Interviewer: The target is a CDGSH-type iron-binding zinc finger protein from Actinomycetes: MSEQPEAAVVIKVVDNGPYQVKGPVRVVDHDNNAFDLGPGRTQLLCRCGRSARKPFCDGSHTRTGFAATDRATKPDSDDSAT

The starting design is an antibody Fv: VH: QVQLQESGPGLVKPSETLSLTCTVSGGSISSDFVDWGWIRQPPGKGLEWIGSIEDEEFTDYNPSLKSRVTISVDTSKNQFSLKMNSMTAADTAVYYCAREPIPFRQSPDGSHFELFEYWGQGTLVTVSS VL: QSALTQPPSVSGAPGQRVAISCTGSSAFAKYGPQVHWYQQLPRTAPKLLIYGNSDRPSGVPDRFSGSQSGTSASLVITGLQPEDEADYFCQSYDGTLQTEVFGTGTKVTVL

How does it sit?

Designer: Structures and binding changes here are all computed, never measured. H: and L: mark the heavy and light chains, each numbered sequentially; unprefixed residues are the target's. H:Asp35, H:Asp60, H:Glu100 and L:Glu100 surround Arg41 with negative charge. CDR-H2 faces Lys12 and Lys22, CDR-H3 reaches across Leu44 toward Cys57, and the light chain covers the loop around Pro39.

Interviewer: L:Tyr31 rests on Asp36 and Gly38, and L:Glu100 pairs with Arg41. Does binding rise after L:Tyr31 to Asn and L:Glu100 to Gln?

Designer: No, predicted binding stays flat, so the starting design remains the parent. The asparagine hydrogen-bonds to Asp36, while the glutamine only grazes Arg41. The other acids around Arg41 may cover the loss.

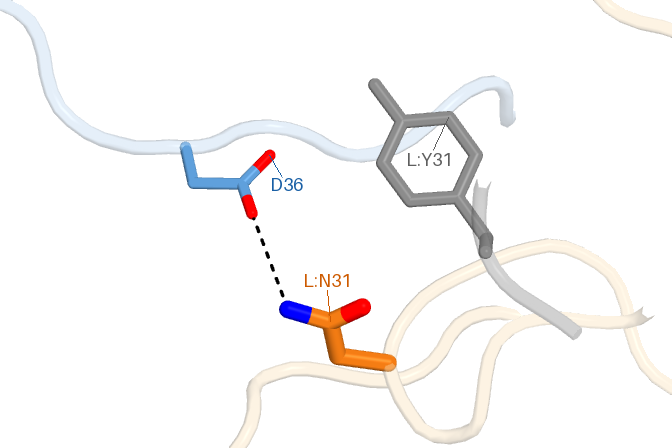
L:Tyr31 to Asn beside Asp36, with the old side chain gray, the new one orange and target residues blue. Here and below, any dashes link polar atoms that lie close in one sampled model; only those that persist from model to model count as bonds in the text.

Interviewer: H:Asp35 forms salt bridges with Lys22 and Arg41; L:Lys30 has no lasting contact. Do H:Asp35 to Glu and L:Lys30 to Glu make the binder stickier?

Designer: No, it is predicted to be less sticky. The candidate has no reliable placement, so contacts cannot explain why.

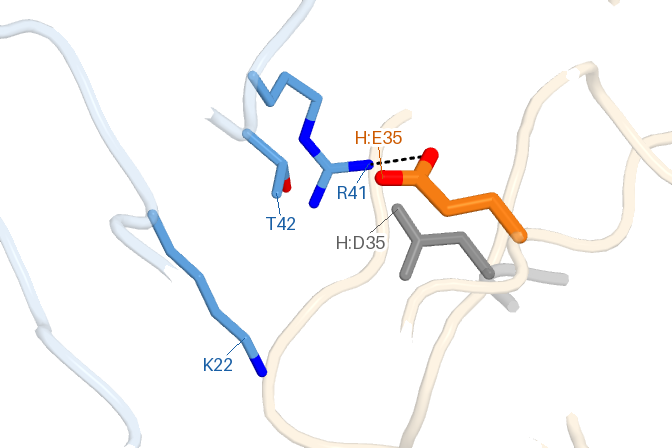
H:Asp35 to Glu, with Lys22, Arg41 and Thr42.

Interviewer: L:Gln34 touches Pro39, and L:Tyr93 lies against Pro39, Gly40 and Arg41. With L:Gln34 to Val and L:Tyr93 to Phe, would binding get stronger?

Designer: Yes, it is predicted to, and this becomes the parent. Both positions keep their partners while shedding polar groups, which plausibly suits the nonpolar ring of Pro39. Neither can be credited alone.

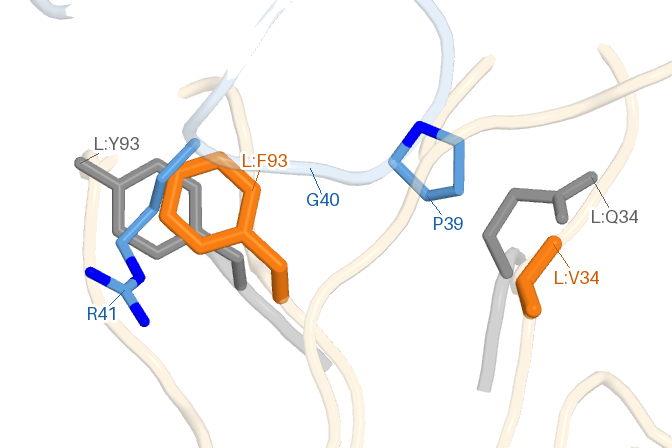
L:Gln34 to Val and L:Tyr93 to Phe, with Pro39, Gly40 and Arg41.

Interviewer: H:Gly110 brushes Arg53, and H:Glu114 hydrogen-bonds to Thr42 and the Arg41 backbone. Would I regret ordering H:Gly110 to Trp with H:Glu114 to Gln?

Designer: Not really; predicted binding is unchanged, and the parent stays. The pose shifts, with tryptophan covering Asp36 through Pro39 and glutamine only leaning on Gly40. New packing may offset the lost hydrogen bonds.

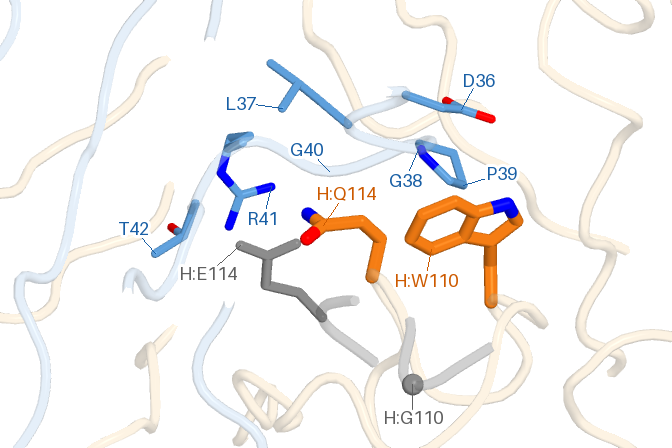
H:Gly110 to Trp and H:Glu114 to Gln, along Asp36 through Thr42.

Interviewer: H:Ser52 lightly touches Arg41, and H:Phe104 nestles against Leu44, Cys57, Gly59 and His61. After H:Ser52 to Gly and H:Phe104 to Tyr, how well does it bind?

Designer: Probably far less well, by the prediction. No dependable pose emerges. Glycine could loosen CDR-H2, or the added hydroxyl could fit badly; this pair cannot distinguish them.

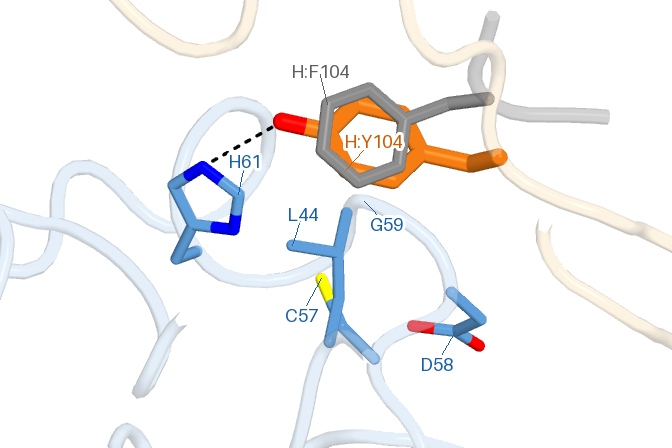
H:Phe104 to Tyr, with Leu44, Cys57 and His61.

Interviewer: From that same phenylalanine and the glycine near Arg53, is H:Phe104 to Val with H:Gly110 to Ser a gain or a loss?

Designer: Seemingly a large loss in computed binding. Valine reaches Cys57 and Asp58 but not Leu44 or His61, and serine finds no stable partner. That patch probably needs a large ring.

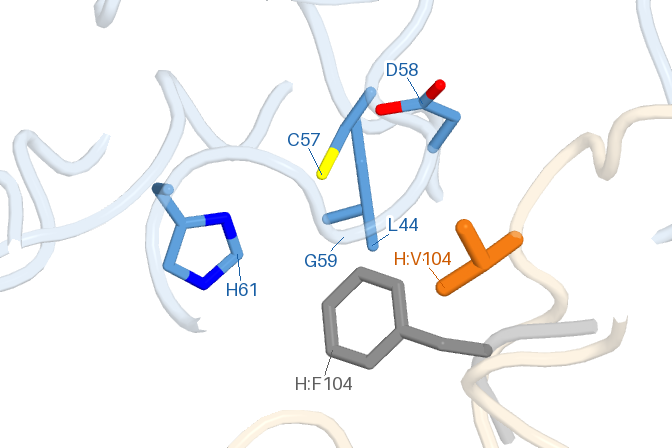
H:Phe104 to Val, with Leu44, Cys57, Asp58 and His61.

Interviewer: H:Glu114 binds along Arg41 and Thr42, and L:Glu100 pairs with Arg41. Does binding rise after H:Glu114 to Leu and L:Glu100 to Gln?

Designer: No, predicted binding falls sharply. Leucine settles on Pro39 and the glutamine loses touch. Each acid has been replaced in a neutral candidate, so removing both, or putting a nonpolar residue at H:114, may be the trouble.

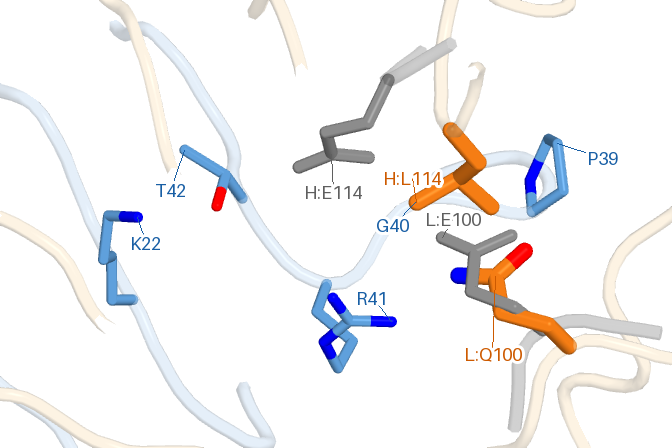
H:Glu114 to Leu and L:Glu100 to Gln, with Pro39, Arg41 and Thr42.

Interviewer: H:Asp55 forms a salt bridge with Lys12, and H:Gly110 skims Arg53. Do H:Asp55 to Met and H:Gly110 to Pro make it stickier?

Designer: No, it is modelled as about equally sticky and isn't kept. Methionine lies across Lys12, Gln20 and Lys22, and proline meets Asp36 through Gly38. H:Asp35 loses its salt bridges while H:Asp60 picks up Lys22, so gains and losses may cancel.

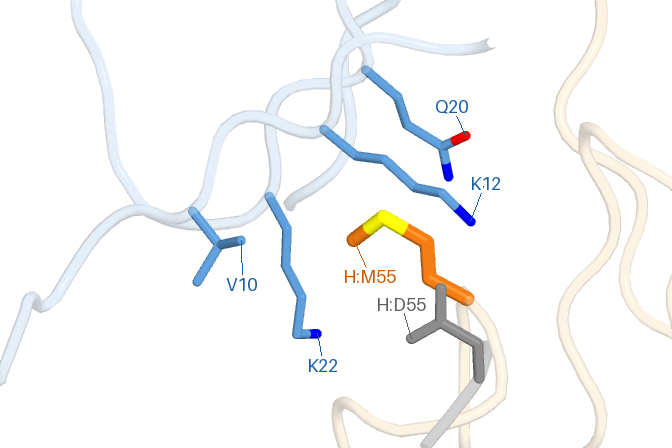
H:Asp55 to Met, with Lys12, Gln20 and Lys22.

Interviewer: H:Ser52 sits at the edge of Arg41, and H:Phe58 covers Val10, Lys22 and Gly23. Would H:Ser52 to Asn with H:Phe58 to Ala strengthen binding?

Designer: No, it is expected to weaken greatly, with no trustworthy pose. Losing the ring could matter, though both candidates that alter H:Ser52 fare badly, so that position is suspect too.

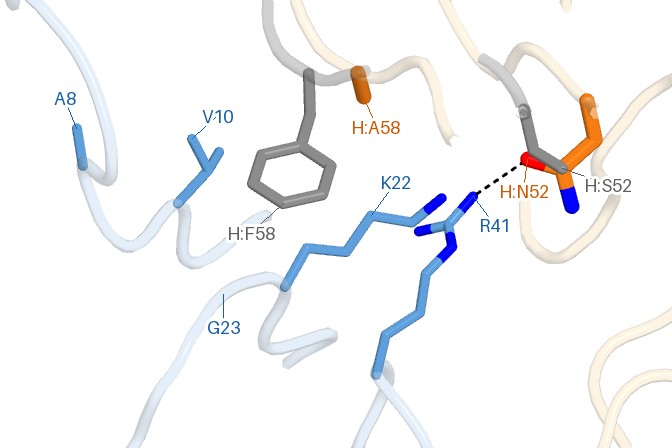
H:Ser52 to Asn and H:Phe58 to Ala, with Val10, Lys22, Gly23 and Arg41.

Interviewer: H:Glu100 pairs with Arg41, and L:Phe93 lines Pro39 through Arg41. Would I regret H:Glu100 to Asp with L:Phe93 to Tyr?

Designer: Probably; predicted binding gets much worse, and the placement is uncertain. The starting design accommodates that tyrosine, so I suspect the shorter acid struggles to reach Arg41.

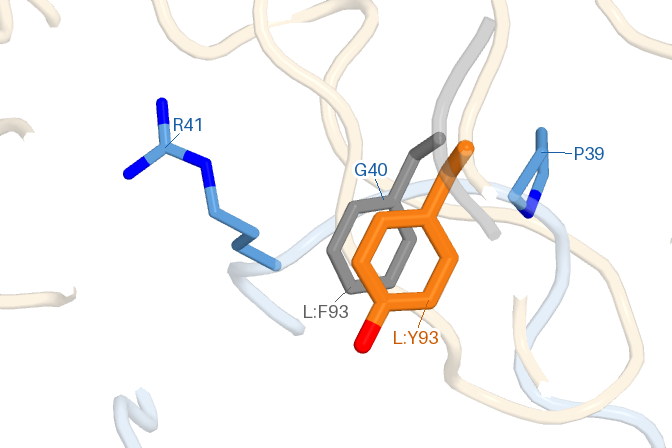
L:Phe93 to Tyr, overlaid on the parent's pose, with Pro39, Gly40 and Arg41.

Interviewer: H:Asp35 bridges Lys22 and Arg41, and H:Asp60 also pairs with Arg41. How well does it bind after H:Asp35 to Glu and H:Asp60 to Val?

Designer: Probably less well, as modelled. Glutamate keeps the salt bridges, whereas valine merely touches Arg41. The missing charge may hurt, but both candidates with H:Glu35 lose ground, so its extra length may too.

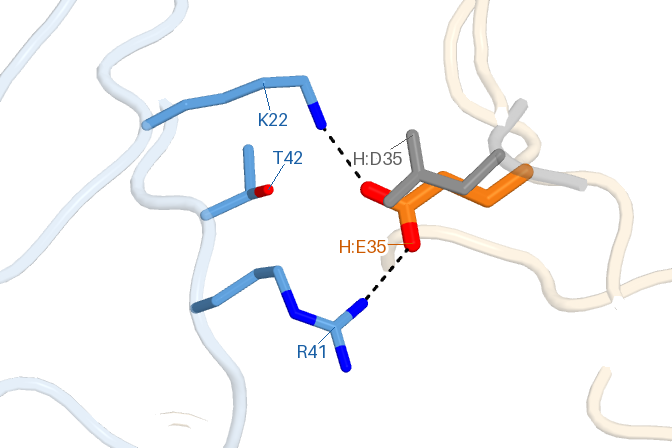
H:Asp35 to Glu, with Lys22, Arg41 and Thr42.

Interviewer: H:Glu56 has no regular partner, and H:Gly110 hardly reaches Arg53. Is H:Glu56 to Asp with H:Gly110 to Tyr a gain or a loss?

Designer: Seemingly a gain in predicted binding, making this the parent. Tyrosine lies on Gly38 and Pro39 and hydrogen-bonds to Asp36; the aspartate just grazes Lys12. Tryptophan and proline cover this loop in neutral candidates, so the hydrogen bond may help, although their accompanying substitutions differ.

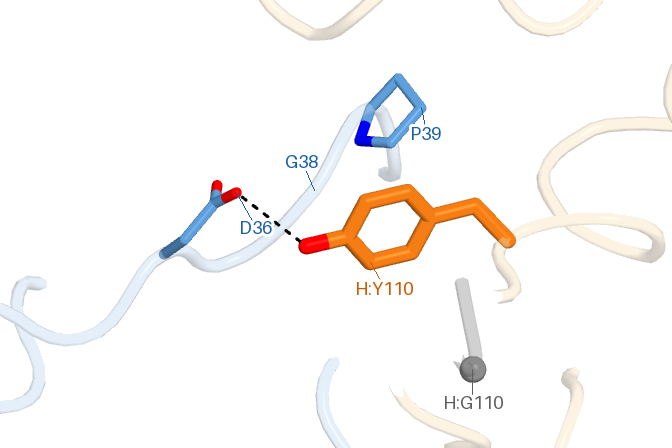
H:Gly110 to Tyr, with Asp36, Gly38 and Pro39.

Interviewer: H:Ser107 brushes Arg53, and H:Glu114 now forms a salt bridge with Arg41. Does binding rise after H:Ser107 to Glu and H:Glu114 to Tyr?

Designer: No, computed binding falls. The new glutamate pairs with Arg53, but tyrosine leaves Arg41 for Pro39, and L:Val34 loses its contact there. A bridge to Arg53 apparently cannot repay those losses.

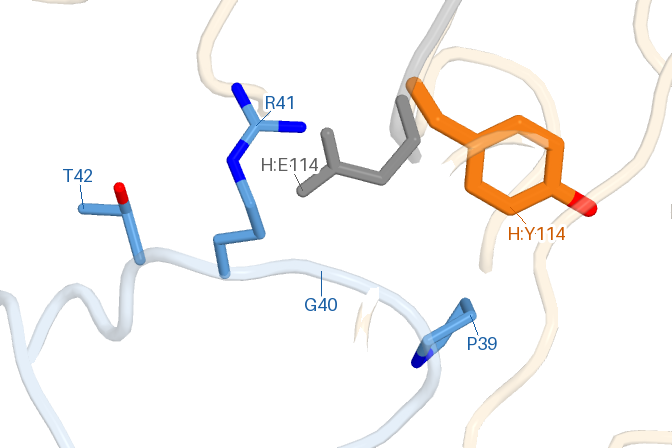
H:Glu114 to Tyr, with Pro39 through Thr42.

Interviewer: H:Glu54 hydrogen-bonds to Gln20 and touches Lys22; H:Phe58 rests on Val10 and Lys22. Do H:Glu54 to Asp and H:Phe58 to Tyr make it stickier?

Designer: Yes, it is predicted to be stickier, and becomes the parent. Aspartate forms a salt bridge with Lys22, while tyrosine keeps the ring's packing and hydrogen-bonds to the Gly23 backbone. H:Asp56 takes over Lys12 from H:Asp55. Either substitution could be responsible.

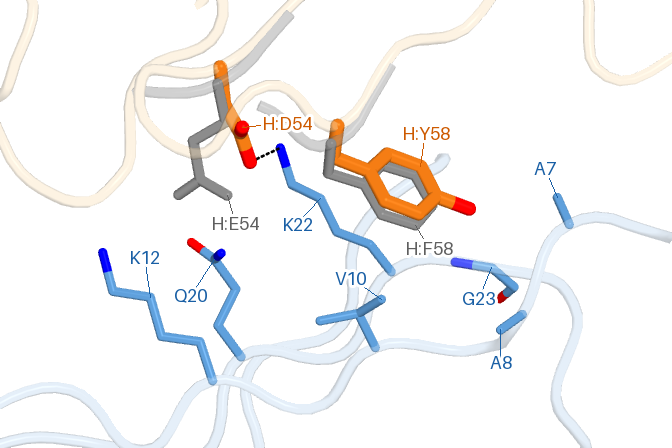
H:Glu54 to Asp and H:Phe58 to Tyr, with Val10, Lys12, Gln20, Lys22 and Gly23.

Interviewer: Neither H:Ser111 nor L:Asp55 consistently touches the target. Would H:Ser111 to Thr with L:Asp55 to Asn strengthen binding?

Designer: No, it is predicted to weaken instead. Neither new residue engages the target, and H:Pro108 replaces H:Arg105 against Arg53. The contacts offer no clear explanation.

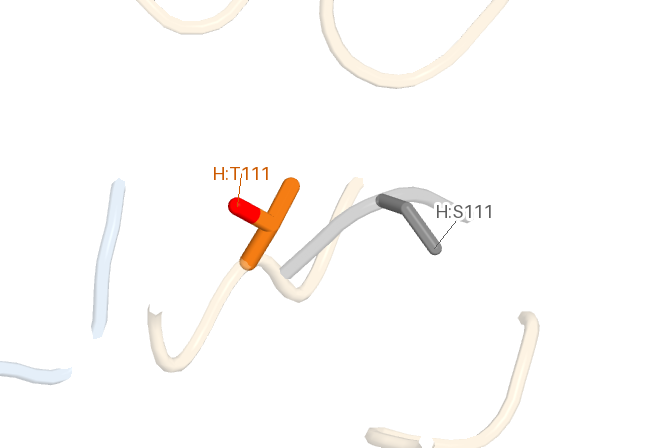
H:Ser111 to Thr, with no target residue near enough to draw.

Interviewer: H:Phe33 covers Val14, Pro18 and Leu44. H:Arg105 hydrogen-bonds to Gln43 and the Leu37 and Cys57 backbones, and lies against Arg53 and Phe56. Would I regret H:Phe33 to Tyr with H:Arg105 to Val?

Designer: Probably; modelled binding gets worse. Tyrosine keeps the same neighbors, but valine makes only a backbone hydrogen bond to Arg53, and H:Tyr110 leaves Asp36. The long arginine likely helps hold CDR-H3 in place.

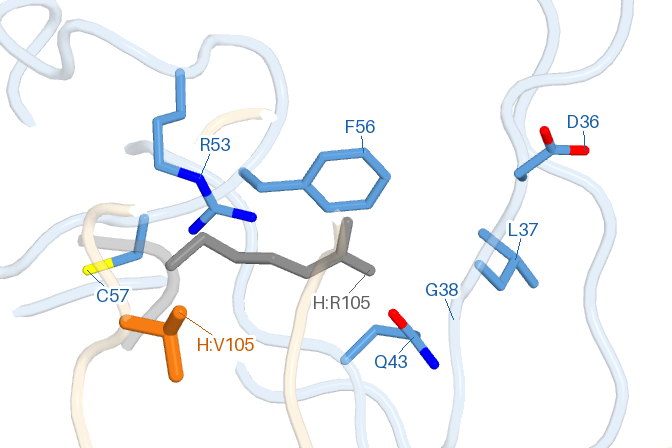
H:Arg105 to Val, with Leu37, Gln43, Arg53, Phe56 and Cys57.

Interviewer: H:Phe104 contacts Leu44, Cys57 through Gly59, and His61, while H:Ser107 skims Arg53. How well does it bind after H:Phe104 to Tyr and H:Ser107 to Asp?

Designer: Probably about as well, by the prediction, so the parent stays. Tyrosine preserves the packing and aspartate pairs with Arg53. The hydroxyl seems tolerable here, which points toward H:Ser52 to Gly in the earlier loss.

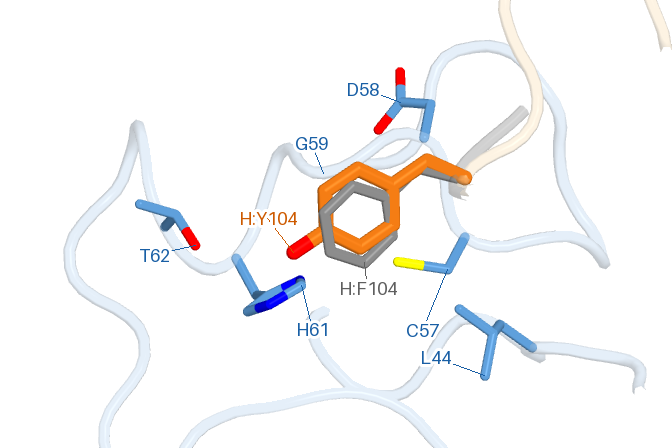
H:Phe104 to Tyr, with Leu44, Cys57 and His61.

Interviewer: H:Pro103 makes slight contact with Leu44, as H:Ser107 does with Arg53. Is H:Pro103 to Trp with H:Ser107 to Leu a gain or a loss?

Designer: Seemingly a loss in predicted binding. The pose shifts, tryptophan finds no lasting partner, and leucine's backbone hydrogen-bonds to Arg53. The proline may be shaping the loop.

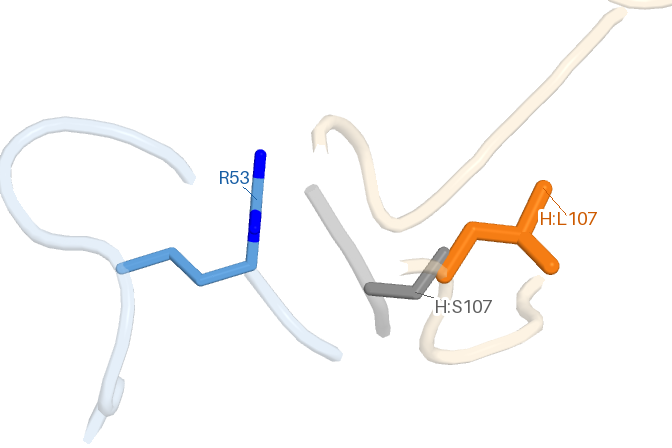
H:Ser107 to Leu, with Arg53.

Interviewer: Which design comes out best?

Designer: The one carrying L:Gln34 to Val, L:Tyr93 to Phe, H:Glu56 to Asp, H:Gly110 to Tyr, H:Glu54 to Asp and H:Phe58 to Tyr. It has a confidently modelled interface and is predicted to bind far better than the start: VH: QVQLQESGPGLVKPSETLSLTCTVSGGSISSDFVDWGWIRQPPGKGLEWIGSIDDDEYTDYNPSLKSRVTISVDTSKNQFSLKMNSMTAADTAVYYCAREPIPFRQSPDYSHFELFEYWGQGTLVTVSS VL: QSALTQPPSVSGAPGQRVAISCTGSSAFAKYGPVVHWYQQLPRTAPKLLIYGNSDRPSGVPDRFSGSQSGTSASLVITGLQPEDEADYFCQSFDGTLQTEVFGTGTKVTVL

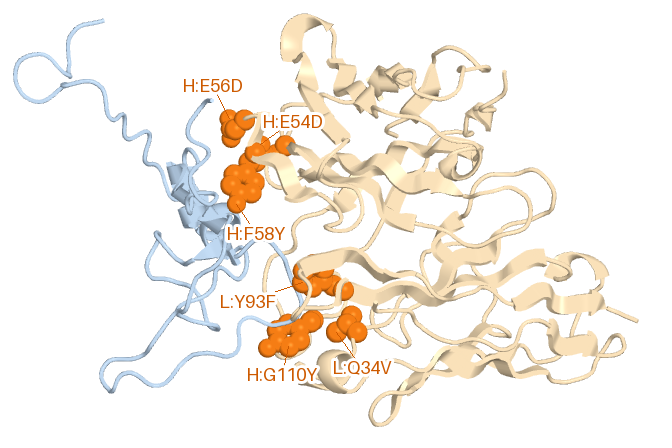
The final complex, with the target pale blue, the binder pale orange and changed side chains as orange spheres.

Interviewer: What does this target want from a binder?

Designer: The predictions favor acids around Arg41: aspartate at H:35 and H:60, and glutamate at H:100, H:114 and L:100. Lys22 and Lys12 suit aspartates at H:54 and H:56, with H:Tyr58 alongside. The Asp36 to Gly40 loop takes nonpolar cover from L:Val34 and L:Phe93, plus a hydrogen bond from H:Tyr110. The surface around Leu44 suits aromatic rings at H:33 and H:104, with H:Arg105 reaching Gln43 and Phe56.

Since the substitutions come in pairs, individual blame is tentative. Still, the predictions argue against resizing the acids at H:35 and H:100, putting leucine or tyrosine at H:114, shrinking H:58, H:104 or H:105, and disturbing H:Ser52 or H:Pro103.